Editing a Nanobody Against a Transcriptional Regulator from Dyella

The surface covered here is a patch of mixed character on a transcriptional regulator from Dyella: an exposed loop carrying both acidic and basic residues, flanked by helices that offer small alanines, histidines and a glutamate. The binder is a nanobody, a single antibody domain that reaches its target with three loops, CDR1, CDR2 and CDR3. The sequence shown for the target may be only one domain of the full protein.

Target sequence: MQRRAEDVVGMLKAVGNQNRLLLLCQMLDGKRSVNDLAETLGVAQSVVSQHLSLLRREGLVQGRREGQSIYYRISDERVHALMAALHEVLCKR

Starting nanobody: QVQLVESGGGLVQPGGSLRLSCAASGFTFRSYSMGWFRQDPGKEREFVAALIIIGDSTAYADSVKGRFTISRDNAKNTLYLQMNNPKPEDTAVYYCARVEYYDSSSGTVEGEYWGQGTQVTVSS

Predicted structure:
């Protein structure tokens, strides 16, 4: 119980930032390149990379180089389901 | 383990109709974008249709627009493809897949987790 709660709190702290929340939402339809995420959010690629690095350290996303781009995806099925539920609240009327 | 099992294929006459089903298990089905793909003999697998979570939208290959309709029943963890007015060129093995990549600007859709597929044959 305590260990599980500590893991959940860590995940919530990682998600509890506007940019990180929006990045996770953008990956609901699959992997996205750093360039695409930066263009979608309207922020510098360095800002996106910093947030993705934090999410990766928390085990929420994985990155992989594919050709000349680095693609990120949500790496935990339960986190994906949570973000889909939040997307209903955040990105829909 | 993610599992996708296609069914409902068979022989259909041009101008008829057929509905394909895809039973999903091992993941939270309602949370994922899903799609249908098909493979002609001797060719690479091609995109047919997708339900996209962001924007709550659908995407179709140009060759099937207006004839095929993708839908889902989240309560039954099932994806559907309604094939109306099929043509001989629609003959293929049909696969459902979870969407792994979607680019709205190019219309490119890539899938993951492939099963055995279901054969659709449109007679001439």
């Amino acid at each position: 119980m305590q260990r599980r709660a500590e893991d959940v709190v860590g995940m919530l702290k990682a998600v509890g930032n506007q940019n990180r929340l929006l990045l996770l939402c953008q990956m609901l339809d699959g992997k996205r390149s750093v360039n695409d995420l930066a263009e979608t959010l309207g922020v510098a690629q360095s800002v996106v990379s910093q947030h993705l690095s934090l999410l990766r350290r928390e085990g929420l996303v994985q990155g992989r180089r594919e050709g000349q781009s680095i693609y990120y995806r949500i790496s935990d099925e339960r986190v994906h389901a949570l973000m889909a539920a939040l997307h209903e609240v955040l990105c829909k009327r | 383990q993610v599992q996708l099992v296609e069914s409902g294929g068979g022989l259909v006459q041009p101008g008829g109709s057929l509905r394909l089903s895809c039973a999903a298990s091992g993941f939270t089905f309602r949370s994922y974008s899903m799609g249908w793909f098909r493979q002609d003999p001797g060719k690479e697998r091609e995109f047919v249709a997708a339900l996209i979570i962001i924007g709550d939208s659908t995407a179709y290959a140009d060759s099937v627009k207006g004839r095929f309709t993708i839908s889902r029943d989240n309560a039954k963890n099932t994806l559907y493809l309604q094939m109306n007015n099929p043509k001989p060129e629609d003959t293929a093995v049909y696969y459902c897949a979870r969407v792994e990549y979607y680019d709205s600007s190019s219309g490119t859709v890539e899938g993951e987790y492939w099963g055995q597929g279901t054969q659709v044959t449109v007679s001439s």

Residues are numbered sequentially along each chain as shown, not by an antibody scheme. Structures and binding effects alike come from computation; none of them was measured.

On the target, the loop runs through L28, D29, G30 and K31. Helical residues C25, Q26, E77, H80, A81, A84 and H87 lie around it, with Y71 on a strand and K92 near the chain's end. In the starting model, the nanobody's CDR1 meets the helices: S31 makes a backbone hydrogen bond to the target's H80 and rests against A81, Y32 hydrogen-bonds to E77 and stacks against H80, and S33 hydrogen-bonds to D29. CDR2 lays I52, I53 and I54 along the target's loop, while D56 forms a salt bridge with K92. CDR3 is the charged arm: R98 pairs with the target's E77, E100 with K31 and R73, and E112 with R73, while Y101 covers K31 and Y71.

Each mutant below is built on the incumbent, the best design so far, and compared with it.

Trial 1. Consider G55L + E100I, which is predicted to worsen binding greatly. The starting design stays the incumbent. In it, G55 in CDR2 only grazes the target's H87, whereas E100 in CDR3 pairs with the basic K31 and R73 and also shares a backbone-to-backbone hydrogen bond with K31. The model finds no trustworthy pose for the mutant, so its new contacts cannot be read. Isoleucine has no charge to offer two basic residues, which may contribute, but the larger side chain at 55 could matter as much.

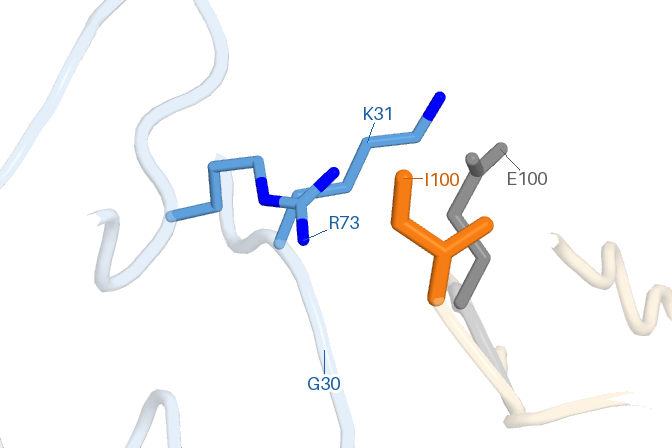
Close-up of E100I, with the old side chain in gray, the new one in orange and the target's G30, K31 and R73 in blue. In every panel, a dashed line is a polar contact in that particular model; some don't hold up in repeat predictions, and the text doesn't count them.

Trial 2. It is binding to the target that is assessed for the V99H + Y101Q mutant; it is predicted to bind far less strongly than the incumbent, which is kept. Both edits are in CDR3. V99 makes only light contact with the target's D29 and G30, while Y101 lies over K31 and Y71. Once more the mutant has no reliable pose. Glutamine lacks the aromatic ring that tyrosine spreads over K31 and Y71, a plausible part of the loss, though V99H is not separated from it.

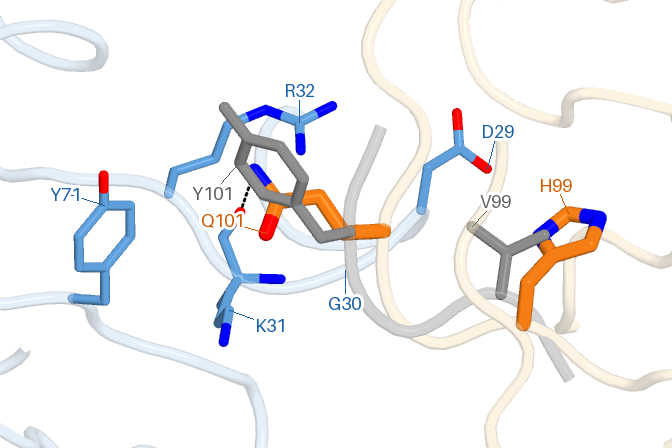
Close-up of V99H and Y101Q beside the target's D29, G30, K31, R32 and Y71.

Trial 3. Per the model, I54L + G107N probably boosts affinity for the target, and this mutant becomes the incumbent. In CDR2, I54 touches the target's Q26, L28 and D29; L54 keeps Q26, gives up the other two side-chain contacts and gains H87. The backbone hydrogen bond from position 54 to D29 survives. N107, like G107 before it, has no steady contact with the target, and E100 loses its salt bridge with K31. Leucine is as greasy as isoleucine but differently branched, which may let it reach H87. The contacts do not settle how the gain divides between the two edits.

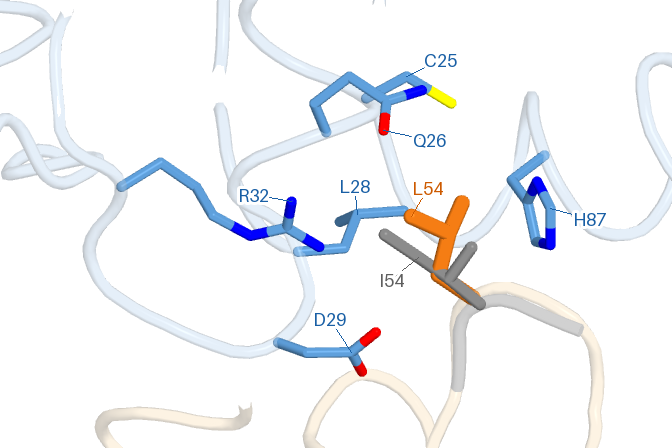
Close-up of I54L among the target's C25, Q26, L28, D29, R32 and H87.

Trial 4. Predicted binding by the S31M + Y32H mutant trails that of the incumbent, which stays in place. In CDR1, M31 retains the backbone hydrogen bond to the target's H80 and spreads over A81, A84 and A85, more surface than S31 covers. H32 still hydrogen-bonds to E77 and rests on H80, but no longer packs against E77. E100 even regains its salt bridge with K31. The added contacts therefore do not explain the result; the smaller ring at 32 is one possible cost.

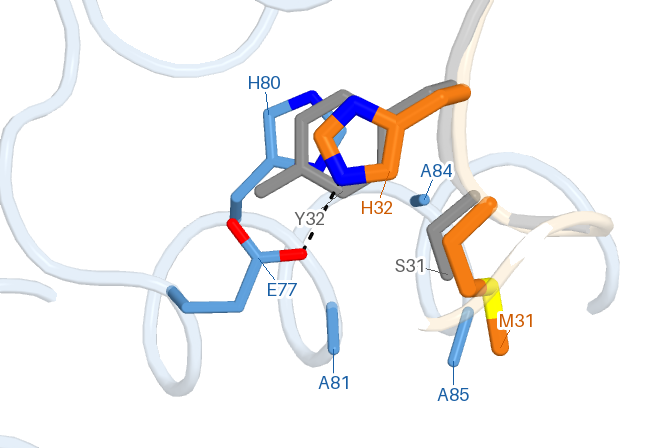
Close-up of S31M and Y32H against the target's E77, H80, A81, A84 and A85.

Trial 5. Bottom line on S31G + S33E: much poorer predicted binding, and the incumbent is unchanged. S31 contributes a backbone hydrogen bond to the target's H80 and contact with A81, and S33 hydrogen-bonds to the acidic D29. No dependable pose emerges for the mutant. Glutamate at 33 would bring a negative charge towards the negative D29, a likely source of repulsion, although the loss of the serine side chain at 31 cannot be excluded.

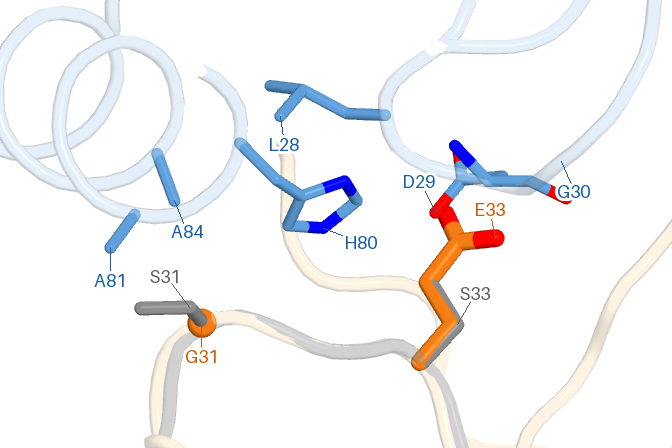
Close-up of S31G and S33E, laid onto the earlier design's pose, near the target's L28, D29, G30, H80, A81 and A84.

Trial 6. If Y32F + R98L is tested, it should come out behind the incumbent, which is retained. F32 keeps the packing on the target's E77 and H80 but has no hydroxyl, and the hydrogen bond to E77 disappears. In CDR3, R98 gives up its salt bridge with the same E77, and L98 finds no steady contact; the old arginine also sat near the like-charged R73. T28 gains a backbone hydrogen bond to E77, and E100 a salt bridge with K31. The likely cost is that the acidic E77 loses two polar partners at once, and the pair does not show which counts more.

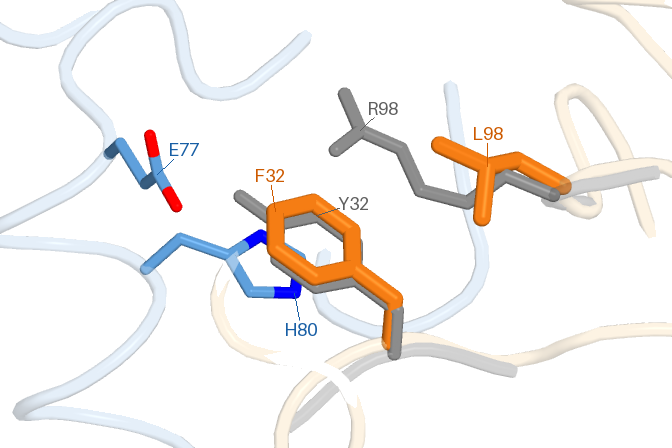
Close-up of Y32F and R98L facing the target's E77 and H80.

Trial 7. Consider S31T + L54G, which is predicted to worsen binding greatly, so the incumbent stands. T31 loses the backbone hydrogen bond to the target's H80 and shifts its contact from A81 to A84. G54 keeps the backbone hydrogen bond to D29 and adds one to H87, but the packing of L54 on Q26 and H87 is gone. Glycine has no side chain with which to fill that space, probably a serious loss, yet the change at 31 may share the blame.

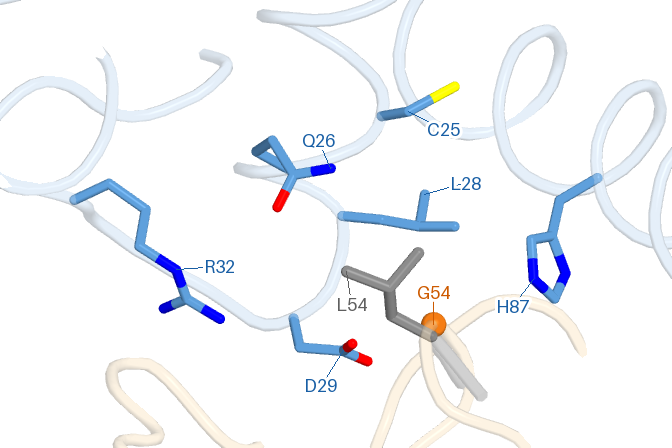
Close-up of L54G among the target's C25, Q26, L28, D29, R32 and H87.

Trial 8. Here a single edit, S33H, is assessed for binding to the target; the mutant is predicted to bind far less strongly than the incumbent, which remains. S33 hydrogen-bonds to the target's D29. With histidine there, the model yields no pose worth trusting. Because nothing else changes, the loss belongs to this position. Histidine is polar too, so its much greater bulk is the likelier problem, and the glutamate tried earlier is also larger than serine.

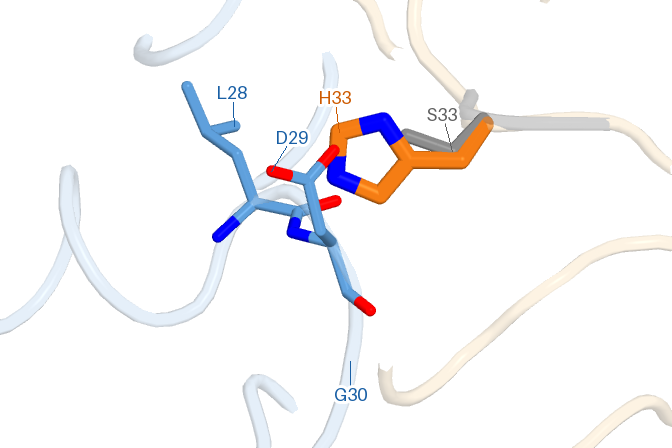
Close-up of S33H, laid onto the earlier design's pose, near the target's L28, D29 and G30.

Trial 9. Per the model, Y32R + E112Y probably lowers affinity for the target, and the incumbent is kept. R32 replaces a hydrogen bond to the target's E77 with a salt bridge and still rests on H80, but R98 then loses its own salt bridge with E77. Y112 merely brushes K31, where E112 had paired with the basic R73. G55 gains a backbone hydrogen bond to H87. One inference is that a new positive charge at 32 competes with R98 for the same glutamate, so little is gained there while the E112 pairing is lost.

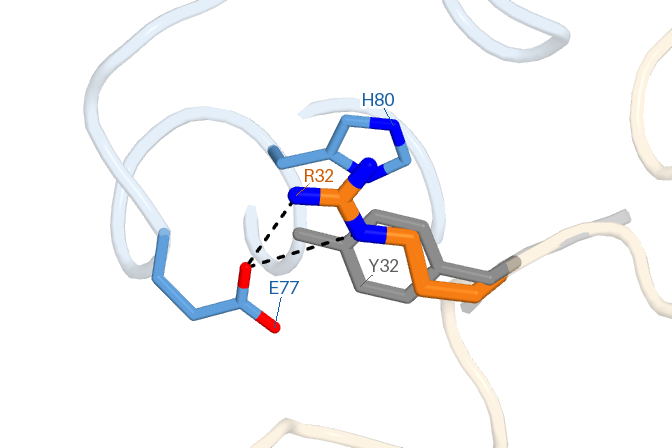
Close-up of Y32R facing the target's E77 and H80.

Trial 10. Predicted binding by the I53W + Y101S mutant falls far short of that of the incumbent, which is not replaced. I53 in CDR2 makes a backbone hydrogen bond to the target's D29, and Y101 in CDR3 covers K31. The mutant has no pose that can be relied on. Serine is too small to cover K31 as tyrosine does, and tryptophan is far bulkier than isoleucine; either change could be responsible.

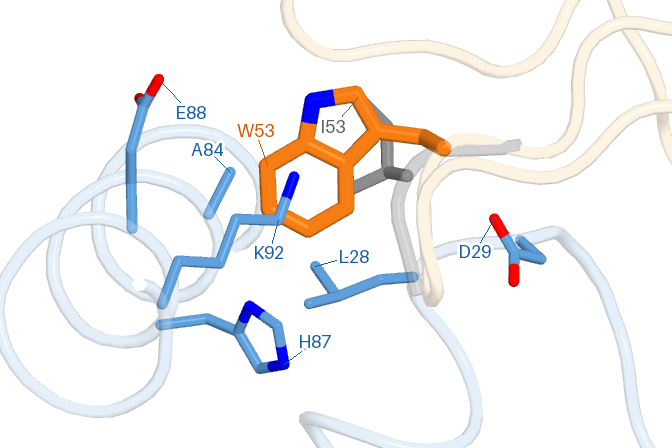
Close-up of I53W near the target's L28, D29, A84, H87, E88 and K92.

Trial 11. Bottom line on I52L: improved predicted binding, and a new incumbent. The edit stands alone, so the gain is its own. Position 52 in CDR2 rests on the target's D29 before and after, and the one recorded addition is next door, where G55 gains a backbone hydrogen bond to H87. Isoleucine and leucine match in size and greasiness, so the difference probably lies in shape, with the neighbouring loop settling slightly differently.

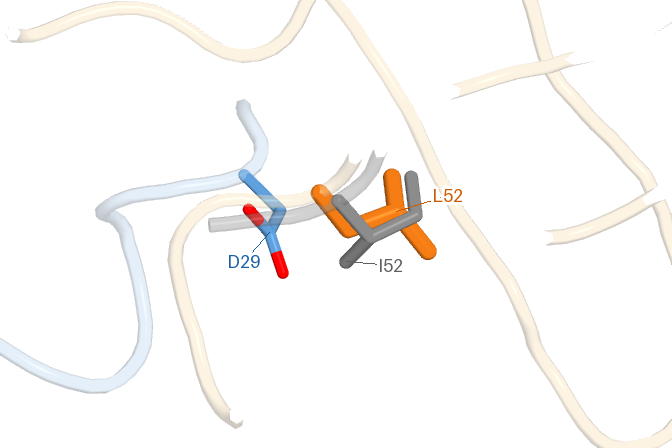
Close-up of I52L beside the target's D29.

Trial 12. If S31R + Y32K is tested, it should come out far behind the incumbent, which carries on. R31 touches the target's A81 and A84 but loses the backbone hydrogen bond to H80. K32 trades a hydrogen bond to E77 for a salt bridge and still rests on H80. Elsewhere, S33 now packs on D29, and E100 swaps its salt-bridge partner from R73 to K31. Lysine brings charge but no aromatic ring to set against H80, a possible cost, and R31 puts a charged group over alanines that cannot answer it.

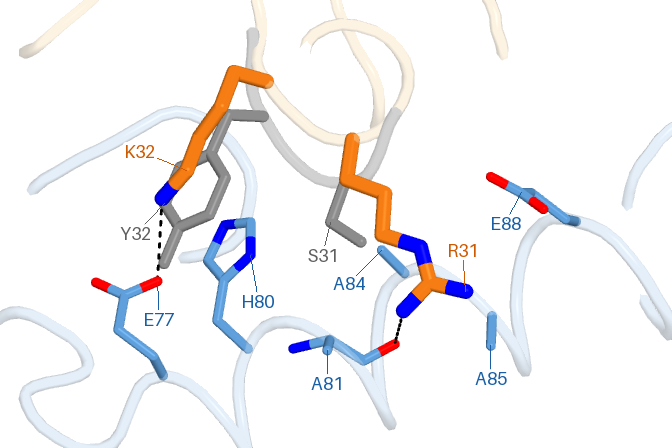
Close-up of S31R and Y32K against the target's E77, H80, A81, A84, A85 and E88.

Trial 13. Consider I53Y + E112R, which is predicted to worsen binding greatly; the incumbent holds. Y53 keeps the contact with the target's L28 and the backbone hydrogen bond to D29, and adds A84, H87 and a hydrogen bond to E88. Yet the nanobody's R30 loses a salt bridge with E88, S31 leaves A81 and L52 leaves D29. At 112, the new arginine sits close to the target's R73, like charge near like. That repulsion, and the disturbance around the larger ring at 53, are both plausible causes.

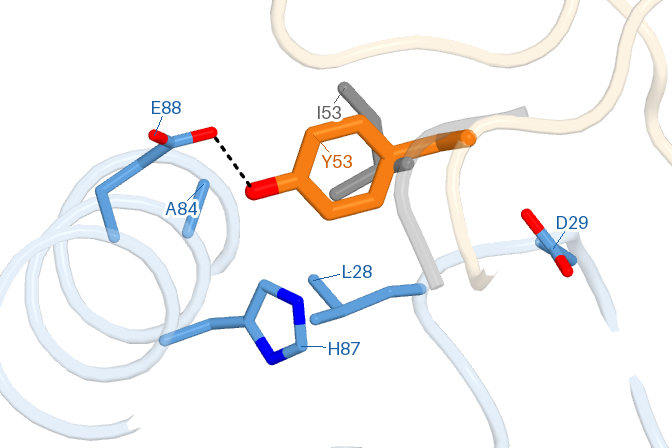
Close-up of I53Y among the target's L28, D29, A84, H87 and E88.

Trial 14. It is binding to the target that is assessed for the G55A + E100S mutant; it is predicted to bind more strongly than the incumbent, and takes its place. A55 moves its backbone hydrogen bond from the target's H87 to D29, while I53 gains one to H87. S100 gives up the salt bridge with R73 but keeps the backbone-to-backbone hydrogen bond with K31. Both new side chains are small, which may help them fit, though the contacts do not show which edit brings the gain. The salt bridge, at least, appears dispensable in this setting.

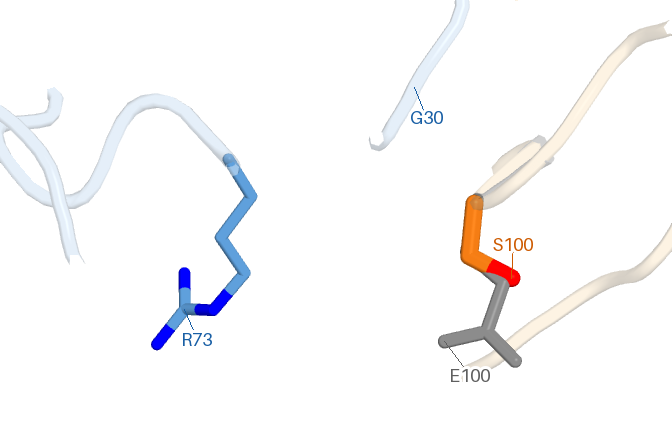
Close-up of E100S near the target's G30 and R73.

Trial 15. Per the model, Y32R + Y102S probably lowers affinity for the target by a large margin, and the incumbent is untouched. Y32 hydrogen-bonds to the target's E77 and rests on H80; Y102 in CDR3 only skims D29. The mutant's pose is too uncertain to read. Arginine could still pair with E77 but lacks tyrosine's aromatic ring, a possible cost that the loss of Y102 may compound.

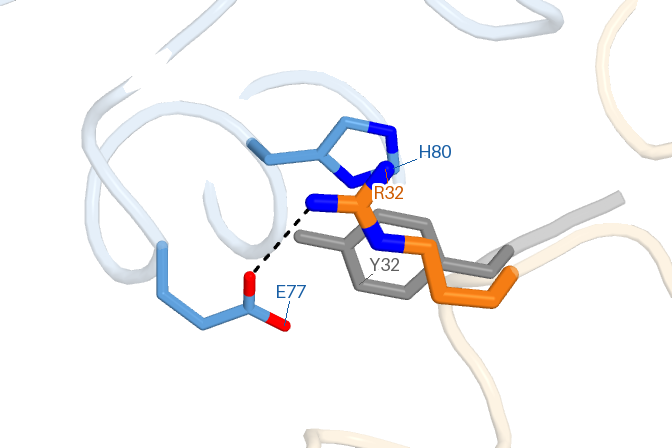
Close-up of Y32R facing the target's E77 and H80.

Trial 16. Predicted binding by the L52I mutant trails that of the incumbent, which is kept. This edit, made alone, restores the isoleucine of the starting design. I52 still rests on the target's D29, but its neighbours lose ground: I53 drops its backbone hydrogen bond to H87, L54 its contact with C25, and A55 its backbone hydrogen bond to D29. Leucine's shape probably supports this stretch of CDR2 better.

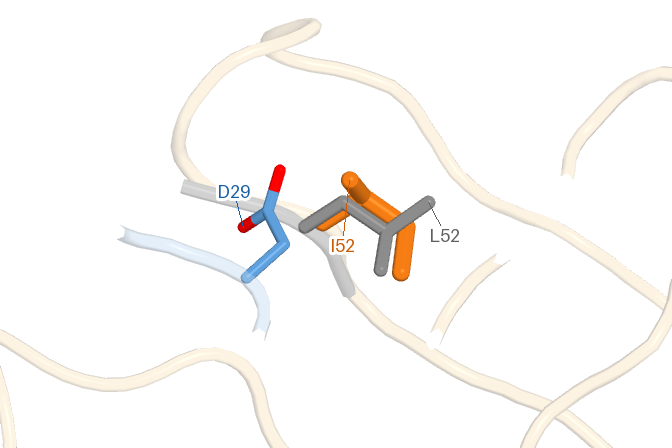
Close-up of L52I beside the target's D29.

The overall best is therefore the mutant from Trial 14, which carries I52L, I54L, G55A, E100S and G107N. It is predicted to bind far more strongly than the starting design, through an interface the model places with confidence.

Final nanobody: QVQLVESGGGLVQPGGSLRLSCAASGFTFRSYSMGWFRQDPGKEREFVAALLILADSTAYADSVKGRFTISRDNAKNTLYLQMNNPKPEDTAVYYCARVSYYDSSSNTVEGEYWGQGTQVTVSS

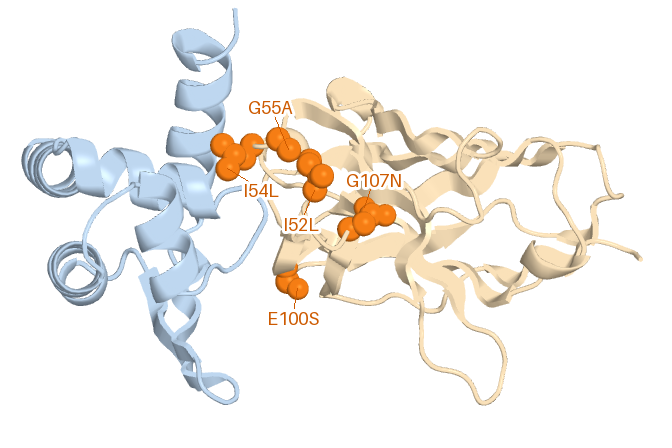
The whole final complex, with the target in pale blue, the nanobody in pale orange and the side chains that differ from the start as orange spheres.

What does this target want from a binder? The predictions favor a CDR2 that lies close along the D29 loop with compact, greasy side chains. Leucine at 52 has the firmest support, since it gains when introduced alone and loses when reversed alone. Leucine at 54 is also favored, though it arrived with G107N, and glycine there did badly alongside S31T. Isoleucine at 53 is best left alone, as both aromatic replacements fell far behind, each with a second edit. At 55, alanine sits in a winning pair and leucine in a losing one, which hints at a preference for small residues.

In CDR1, the predictions favor a small serine at 33 facing the target's D29; histidine fails there by itself, and glutamate fails in a pair. Tyrosine at 32 offers both a hydrogen bond for E77 and a ring for H80, and phenylalanine, histidine, arginine and lysine all came out behind, always with a partner edit. Serine at 31 likewise outlasted methionine, glycine, threonine and arginine, again only in pairs.

In CDR3, an aromatic residue at 101 suits K31, while glutamine and serine there sat in badly losing pairs. R98 is a sensible partner for E77, and an acidic residue at 112 looks safer than arginine near R73, though neither was tested alone. At 100, serine can replace glutamate, but isoleucine appeared in a failing pair. D56, which pairs with the target's K92, was never varied and is reasonable to keep. Above all, the predictions warn against bulk or negative charge pressed towards D29 from position 33, and against counting contacts as proof of strength: several mutants gained contacts and were still predicted to bind less well.